# Side-chain swaps in an antibody Fv against acylphosphatase

The target is an acylphosphatase from Alphaproteobacteria, with this sequence: MIKKTSIKIVHIFITGRVQGVSYRWWFQKEAEKKKIIGWVRNRTSNRVEAEIAGDESNINEMIKNCKSGPLLAEVENVVINSVDQLTQVNKNIKGIKILETI

Its site combines helical and loop surfaces, mixing charged side chains with tryptophans and leucines.

The starting antibody Fv is: VH: EVQLVQSGAEVKKPGESLKISCKGSGYSITADVIGWVRQMPGKGLEWMGYILPKISDARYSEKFKVQVTISADKSISTAYLQWSSLKASDTAMYYCARIHDGPPLSYELDVWGQGTLVTVSS VL: DIVMTQTPLSLSVTPGQPASISCRSSQSLVDSNGDTYLHWYLQKPGQSPQLLIYEVSNRFSGVPDRFSGSGSGTDFTLKISRVEAEDVGVYYCMQSTYKSATFGQGTKVEIK

Predicted starting complex, target first:
């Protein structure tokens, strides 16, 4: 299979009133609608952290949506910590996993 | 089992202060949103507002914004509703209820306290 | 605030017969993601409200399948296919699509 250069991976932190407002569950639901894979978790520093991979246009739209978040969230910032491009697609990675808070 | 246990019924006079409580049992409320709902005698349910106990961030419906204070003490898994000066019109049943930080992600009130009856009369 | 209007406000039903309760919102309850946060609660006599239906049509755990919800946009319906004695109480719709949640006025269901 020929790998597309449009497969994008980003590592992000989301700051603001973003914990206890169903942000991680909203994140999982939104990303999976866009066929995005990866993980999301709370950080003890009152942030939400995620690493996600998918089609570049869908990743860009997901990041845009994260600036609003779920209804009760009040997002201050979406910080893009790193951006990479994938040349291979990992098999068996499906959906968004909600990881333990660290 | 997850329960919200509220403080007992109160009989008060106009002008008195009051603070009623809603405690998580079998569960810490710090992960969730806790809302308050008023039911006046013979009337329907009214949304008053909510708190995020983890950060003590309370928000109010416009009708209740200056009438009550919503607070929490996360160290004892307890949310509070309080009045600085009760009025006869505050006579009602008050419920706490939670919005769970998890599936199904619909902002529904899935667990309710048993209610606290507040009677304010001279 | 979003106004939620229930009809009828009172309903007397012969046991075993169907019941239908309407809830109408003053604005669409569809959010920017296409989700609709319209819920139904039952308050039995002397009890706290309890969740019946969440997100229009999903039965909460332990709710009998004789209860069903439907609707879209501004018009929603709760149906009870065969009313039983234990279904007596006041039914409320509630929207949580907007920041300030609101309840309908309630529909009292009684047995004839």
């Amino acid at each position: 299979m020929i790998k597309k250069t449009s497969i994008k991976i980003v590592h992000i932190f989301i700051t603001g009133r973003v914990q206890g407002v169903s942000y991680r569950w909203w994140f999982q639901k939104e990303a999976e609608k866009k066929k995005i894979i990866g993980w999301v978790r709370n950080r003890t520093s009152n942030r939400v952290e995620a690493e996600i991979a998918g089609d570049e246009s869908n990743i860009n739209e997901m990041i845009k949506n994260c600036k609003s978040g779920p209804l009760l969230a009040e997002v201050e910032n979406v910080v893009i910590n790193s951006v990479d491009q994938l040349t291979q697609v990992n098999k068996n990675i499906k959906g968004i996993k909600i990881l333990e808070t660290i | 089992e997850v329960q919200l246990v509220q403080s007992g019924a109160e009989v008060k006079k106009p002008g008195e202060s009051l603070k009623i409580s809603c405690k998580g049992s079998g569960y810490s409320i710090t992960a969730d949103v806790i809302g308050w709902v008023r039911q006046m005698p013979g009337k329907g349910l009214e949304w008053m507002g909510y708190i995020l106990p983890k950060i003590s961030d309370a928000r109010y419906s416009e009708k209740f914004k200056v009438q009550v204070t919503i607070s929490a003490d996360k160290s004892i898994s307890t949310a509070y509703l309080q009045w600085s000066s009760l009025k006869a019109s505050d006579t009602a049943m008050y419920y706490c209820a939670r919005i769970h930080d998890g599936p199904p992600l619909s902002y529904e009130l899935d667990v309710w306290g048993q209610g606290t009856l507040v009677t304010v009369s001279s | 605030d979003i106004v939620m209007t229930q009809t009828p406000l009172s309903l007397s039903v012969t046991p075993g017969q169907p019941a239908s309760i309407s809830c109408r919102s003053s604005q669409s309850l569809v959010d920017s993601n296409g989700d609709t946060y319209l819920h139904w609660y039952l308050q039995k006599p002397g009890q706290s409200p309890q969740l019946l239906i969440y997100e229009v049509s999903n039965r909460f755990s332990g709710v009998p399948d004789r209860f069903s919800g439907s609707g879209s946009g501004t018009d929603f319906t709760l149906k009870i296919s065969r009313v039983e004695a234990e279904d007596v109480g006041v039914y409320y719709c509630m929207q949580s699509t907007y920041k300030s949640a609101t309840f309908g006025q309630g529909t009292k269901v009684e047995i004839k």

All structures and outcomes here are model predictions, so experiments might show something different. Numbering is sequential along each chain rather than by an antibody scheme. Each mutant is made from the best design so far and compared with it.

## Heavy-chain K54->T

With heavy-chain K54->T in CDR-H2, the design ranks lower. The lysine hydrogen-bonds to target Q19, which the shorter threonine may not reach, although the mutant's pose is too uncertain to confirm this.

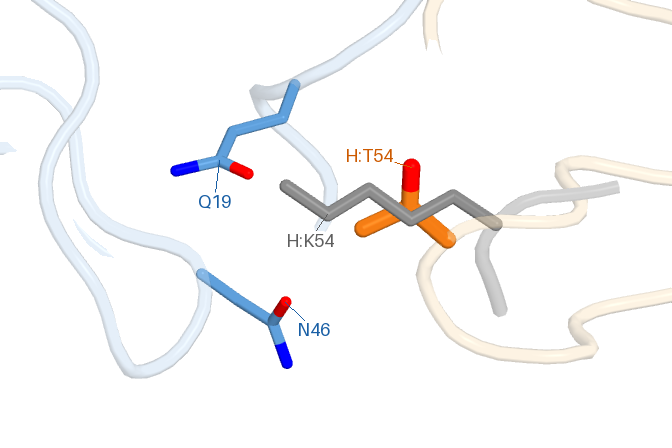
Heavy-chain K54->T beside target Q19 and N46, with the old side chain gray, the new one orange and target residues blue. In every panel, a dashed line is a polar contact in that particular model; the text follows the consensus of the predictions, so the two can differ.

## Heavy-chain L52->N and light-chain N33->D

Pairing heavy-chain L52->N in CDR-H2 with light-chain N33->D in CDR-L1 is predicted to diminish binding sharply. The leucine rests against target R17 and V21, while the original asparagine hydrogen-bonds to target E30 and K33. The mutant cannot be placed reliably. Lost nonpolar packing and a new negative charge beside E30 could both contribute.

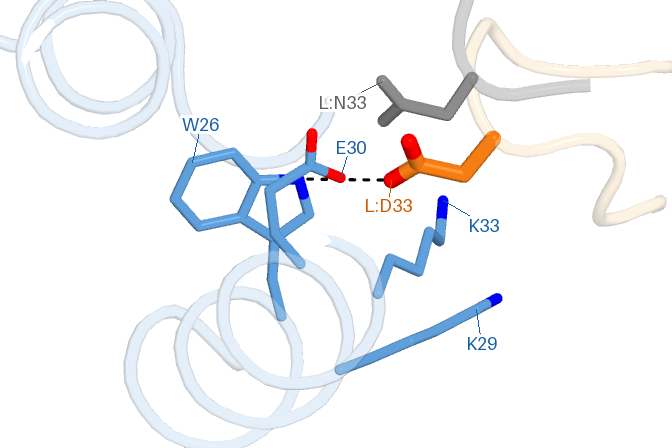
Light-chain N33->D with target W26, K29, E30 and K33.

## Heavy-chain D57->F and D101->F

The mutant carrying heavy-chain D57->F in CDR-H2 and D101->F in CDR-H3 is far less likely to bind, by the model. Heavy-chain D57 forms a salt bridge with target R17. Heavy-chain D101 forms another with target R24 and hydrogen-bonds to the backbone of target S22. No dependable pose emerges, but phenylalanine can make none of these polar interactions, so either swap could be responsible.

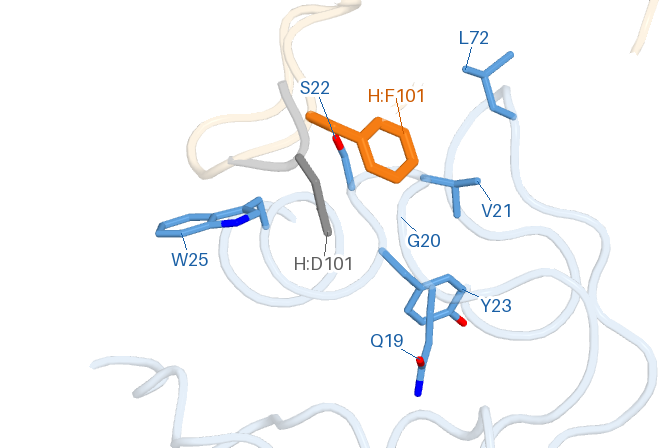
Heavy-chain D101->F laid onto the earlier design's pose, near target G20, S22 and W25.

## Light-chain T97->M

Light-chain T97->M in CDR-L3 is predicted to boost binding. Threonine only grazes target L71, whereas the longer, flexible methionine packs against it, which plausibly explains the gain. Among other shifts, heavy-chain G102 and Y107 gain hydrogen bonds to target S22 and V21, respectively, and the light chain loses its polar contacts with target K33. The swap is carried forward.

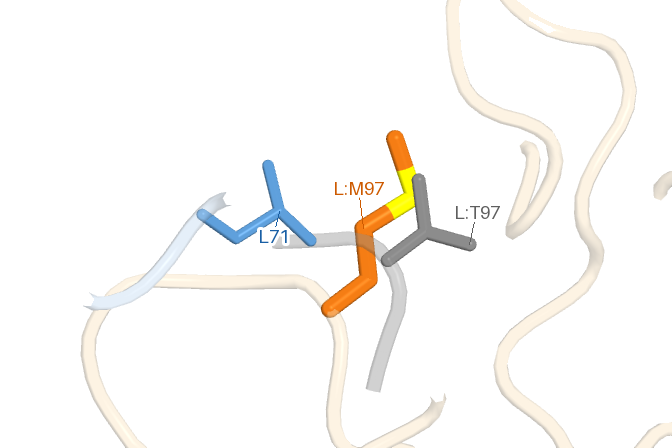
Light-chain T97->M beside target L71.

## Heavy-chain P104->S

After heavy-chain P104->S in CDR-H3, the design ranks far higher. Proline makes no consistent target contact, and serine merely brushes target S22. Meanwhile, heavy-chain L105 loses its packing against target K29, and light-chain N33 its hydrogen bond to target E30. These contacts do not explain the gain; removing a rigid proline may let the loop settle more favorably. Serine is kept.

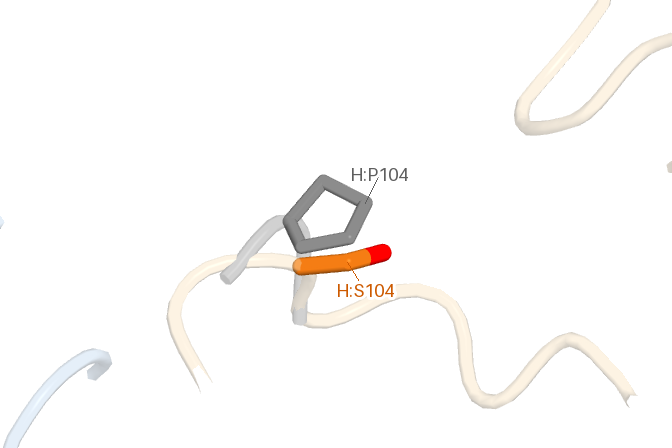
Heavy-chain P104->S, with no target residue close enough to draw.

## Heavy-chain H100->E and light-chain S100->L

With heavy-chain H100->E in CDR-H3 and light-chain S100->L in CDR-L3, the Fv is expected to be a stronger binder. Histidine and glutamate both make only marginal contact with target S22. On the light chain, leucine packs against target L72, where serine had no lasting contact. That nonpolar contact is a plausible cause, though the pairing leaves the credit unresolved. Both swaps join the best design so far.

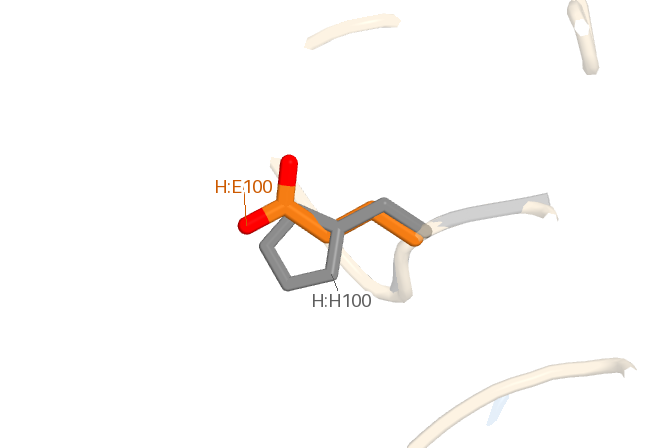
Heavy-chain H100->E, with no target residue within drawing range.

## Heavy-chain A31->G and light-chain L100->N

Combining heavy-chain A31->G in CDR-H1 with light-chain L100->N leaves the ranking about the same. Alanine and glycine each just skim target G20, while asparagine gives up the leucine's packing against target L72. Either that packing matters little or the glycine offsets its loss. Neither swap is kept.

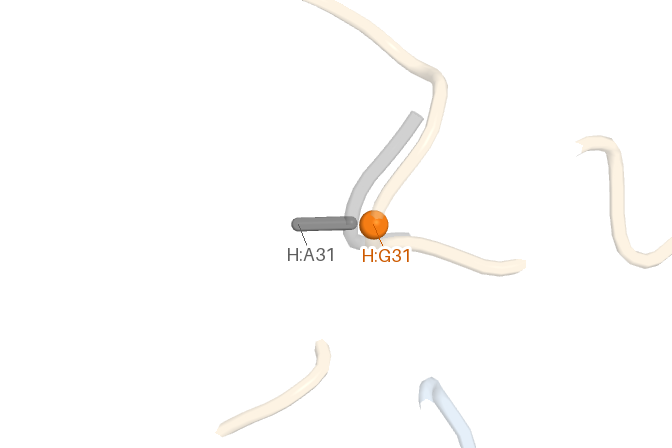
Heavy-chain A31->G, with no target residue near enough to show.

## Heavy-chain D57->Q

Heavy-chain D57->Q yields what is expected to be a weaker binder. The aspartate's salt bridge with target R17 becomes a hydrogen bond from neutral glutamine. The swap also removes a negative charge close to target E74, so attraction to the arginine appears to outweigh that repulsion.

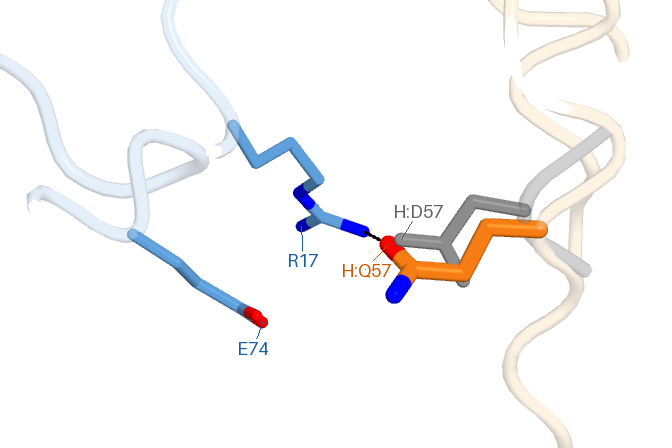
Heavy-chain D57->Q with target R17 and E74.

## Heavy-chain R59->Q and L105->W

Together, heavy-chain R59->Q in CDR-H2 and L105->W in CDR-H3 rank lower. Glutamine removes a like charge near target R17 but forfeits the salt bridge to target E74. Tryptophan keeps the leucine's contacts with target W25 and W26 and extends to K29 and P70, while light-chain D35 loses its salt bridge to K29. The wider packing may not repay the lost charge pairs, or the bulky ring may itself fit poorly.

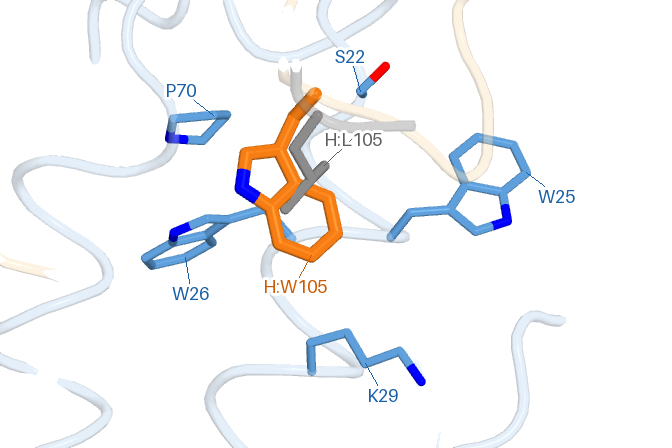
Heavy-chain L105->W among target S22, W25, W26, K29 and P70.

## Heavy-chain Y50->V and light-chain D35->Q

By the model, heavy-chain Y50->V in CDR-H2 plus light-chain D35->Q in CDR-L1 makes the Fv much less likely to bind. Tyrosine both hydrogen-bonds to and lies against target R17, and aspartate pairs with target K29. Neither replacement holds a contact. Heavy-chain I55 also loses its packing against target R17, and light-chain L100 against target L72, suggesting a wider loosening of the interface.

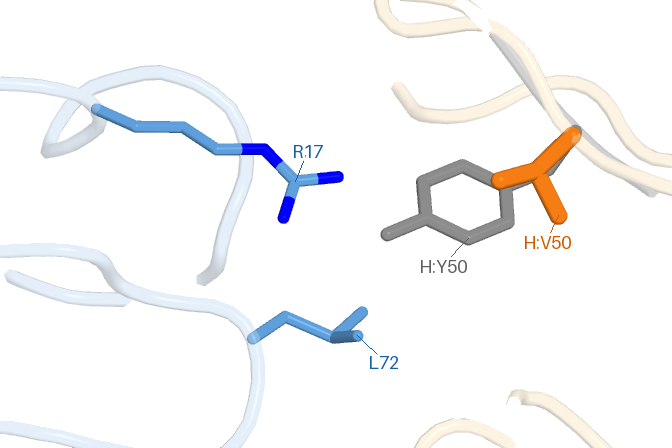
Heavy-chain Y50->V with target R17 and L72.

## Light-chain M97->W

Light-chain M97->W is predicted to diminish binding. Both side chains pack against target L71, so the contacts alone do not explain the drop. Since methionine outranks both threonine and tryptophan, this position may favor a flexible side chain that reaches the leucine without a rigid, bulky ring.

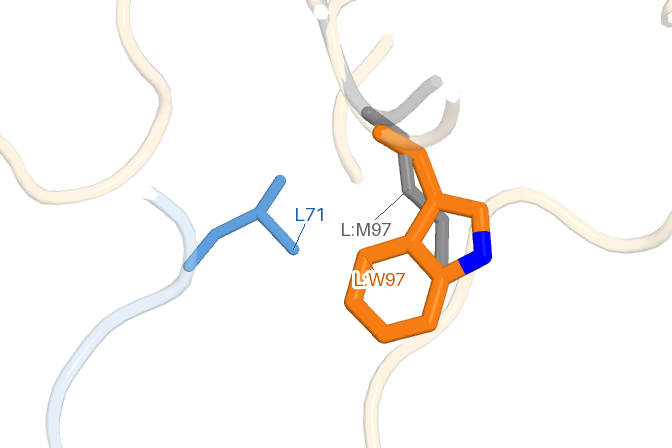
Light-chain M97->W beside target L71.

## Heavy-chain D32->H and D101->M

The mutant with heavy-chain D32->H in CDR-H1 and D101->M ranks far lower. Heavy-chain D32 scarcely meets target G20, whereas D101 engages target G20, S22 and R24. The new pose is uncertain. Methionine cannot replace the salt bridge to R24, making it the likelier cause, though the histidine may contribute.

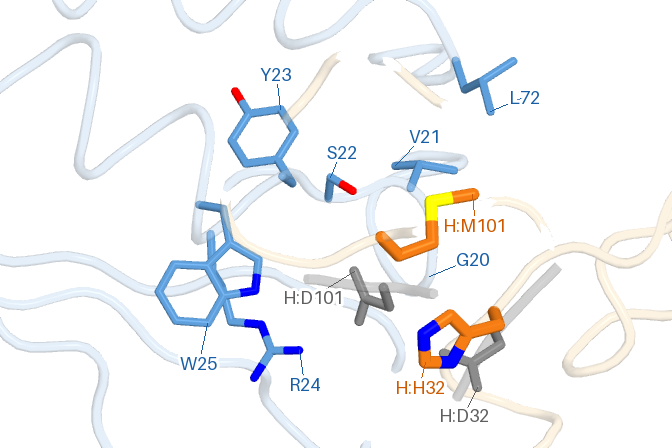
Heavy-chain D101->M and D32->H near target G20, S22, R24 and W25.

## Heavy-chain D101->F

On its own, heavy-chain D101->F is expected to give a much weaker binder. The aspartate's hydrogen bond to the target S22 backbone and salt bridge to R24 are beyond a phenyl ring, and no reliable pose is found. This swap could therefore account for the earlier result alongside heavy-chain D57->F, although the background has since changed.

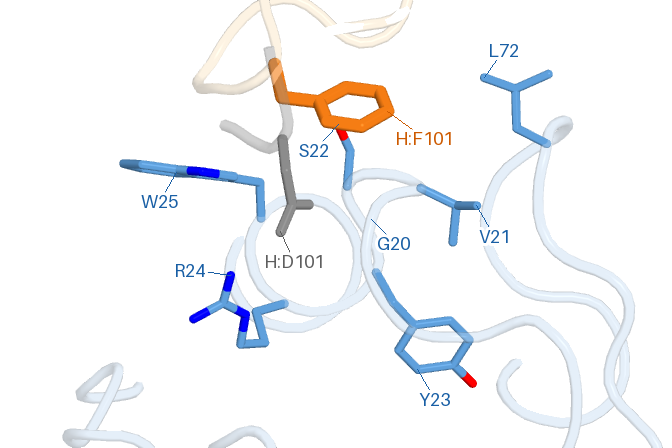
Heavy-chain D101->F near target G20, S22, R24 and W25.

## Heavy-chain D101->T and L105->W

Predicted binding falls steeply with heavy-chain D101->T and L105->W. Threonine hydrogen-bonds to the backbone of target G20 and packs along G20, V21 and S22, but lacks the aspartate's bonds to S22 and R24. Tryptophan again spreads to target K29 and P70. The drop exceeds that of the other mutant carrying this tryptophan, suggesting that a small polar residue cannot stand in for the charge, though neither swap is isolated.

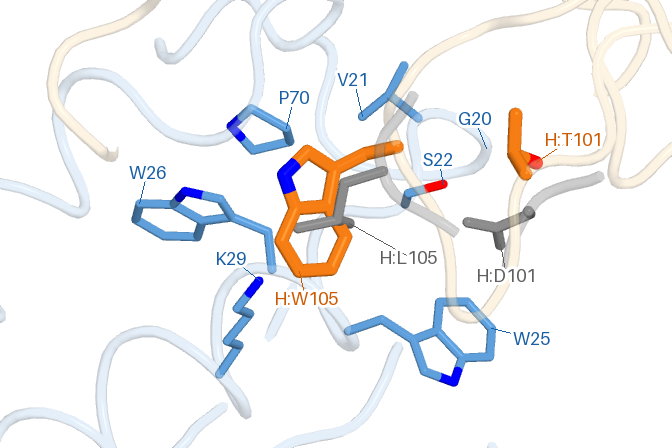
Heavy-chain D101->T and L105->W near target G20, S22, W25, W26, K29 and P70.

## Light-chain D35->G

Light-chain D35->G leaves predicted binding essentially unchanged. The salt bridge to target K29 disappears, while the backbone of heavy-chain P103 gains a hydrogen bond to that lysine. The bridge seems either dispensable or compensated, which points toward heavy-chain Y50->V as the costlier partner of light-chain D35->Q earlier, though glycine and glutamine need not behave alike. The aspartate stays.

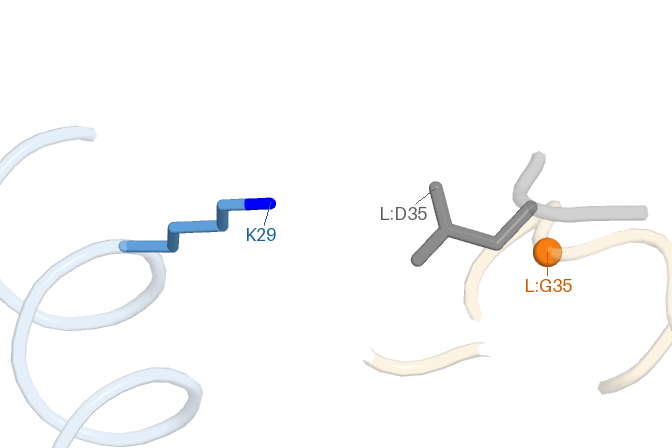
Light-chain D35->G beside target K29.

## The design with light-chain T97->M and S100->L, heavy-chain H100->E and P104->S

The best design overall carries these four swaps, ranks far higher than the start and has a confidently predicted interface.

Its sequence is: VH: EVQLVQSGAEVKKPGESLKISCKGSGYSITADVIGWVRQMPGKGLEWMGYILPKISDARYSEKFKVQVTISADKSISTAYLQWSSLKASDTAMYYCARIEDGPSLSYELDVWGQGTLVTVSS VL: DIVMTQTPLSLSVTPGQPASISCRSSQSLVDSNGDTYLHWYLQKPGQSPQLLIYEVSNRFSGVPDRFSGSGSGTDFTLKISRVEAEDVGVYYCMQSMYKLATFGQGTKVEIK

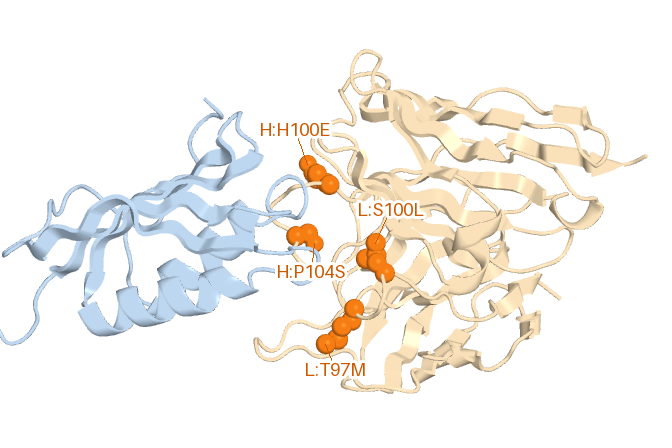
The whole final complex, with the target pale blue, the binder pale orange and side chains that differ from the start as orange spheres.

## What this target wants from a binder

The predictions favor acidic side chains facing the target's arginines. Heavy-chain D101, which pairs with target R24 and bonds to the S22 backbone, is the clearest case, as every mutant replacing it ranks far lower. At target R17, they favor heavy-chain D57 and probably the ring and hydroxyl of heavy-chain Y50.

On the nonpolar surfaces, they favor moderate size: light-chain M97 against target L71 and, less certainly, heavy-chain L105 against target W25 and W26. Heavy-chain Y107 covers target L71 and L72 but is never varied. Serine is strongly preferred over proline at heavy-chain position 104 despite minimal contact, while the contacts of light-chain D35 and L100 appear more negotiable.

The predictions argue against neutralizing heavy-chain D57 or D101, shortening heavy-chain K54 to threonine, and introducing tryptophan at light-chain position 97 or, tentatively, heavy-chain position 105.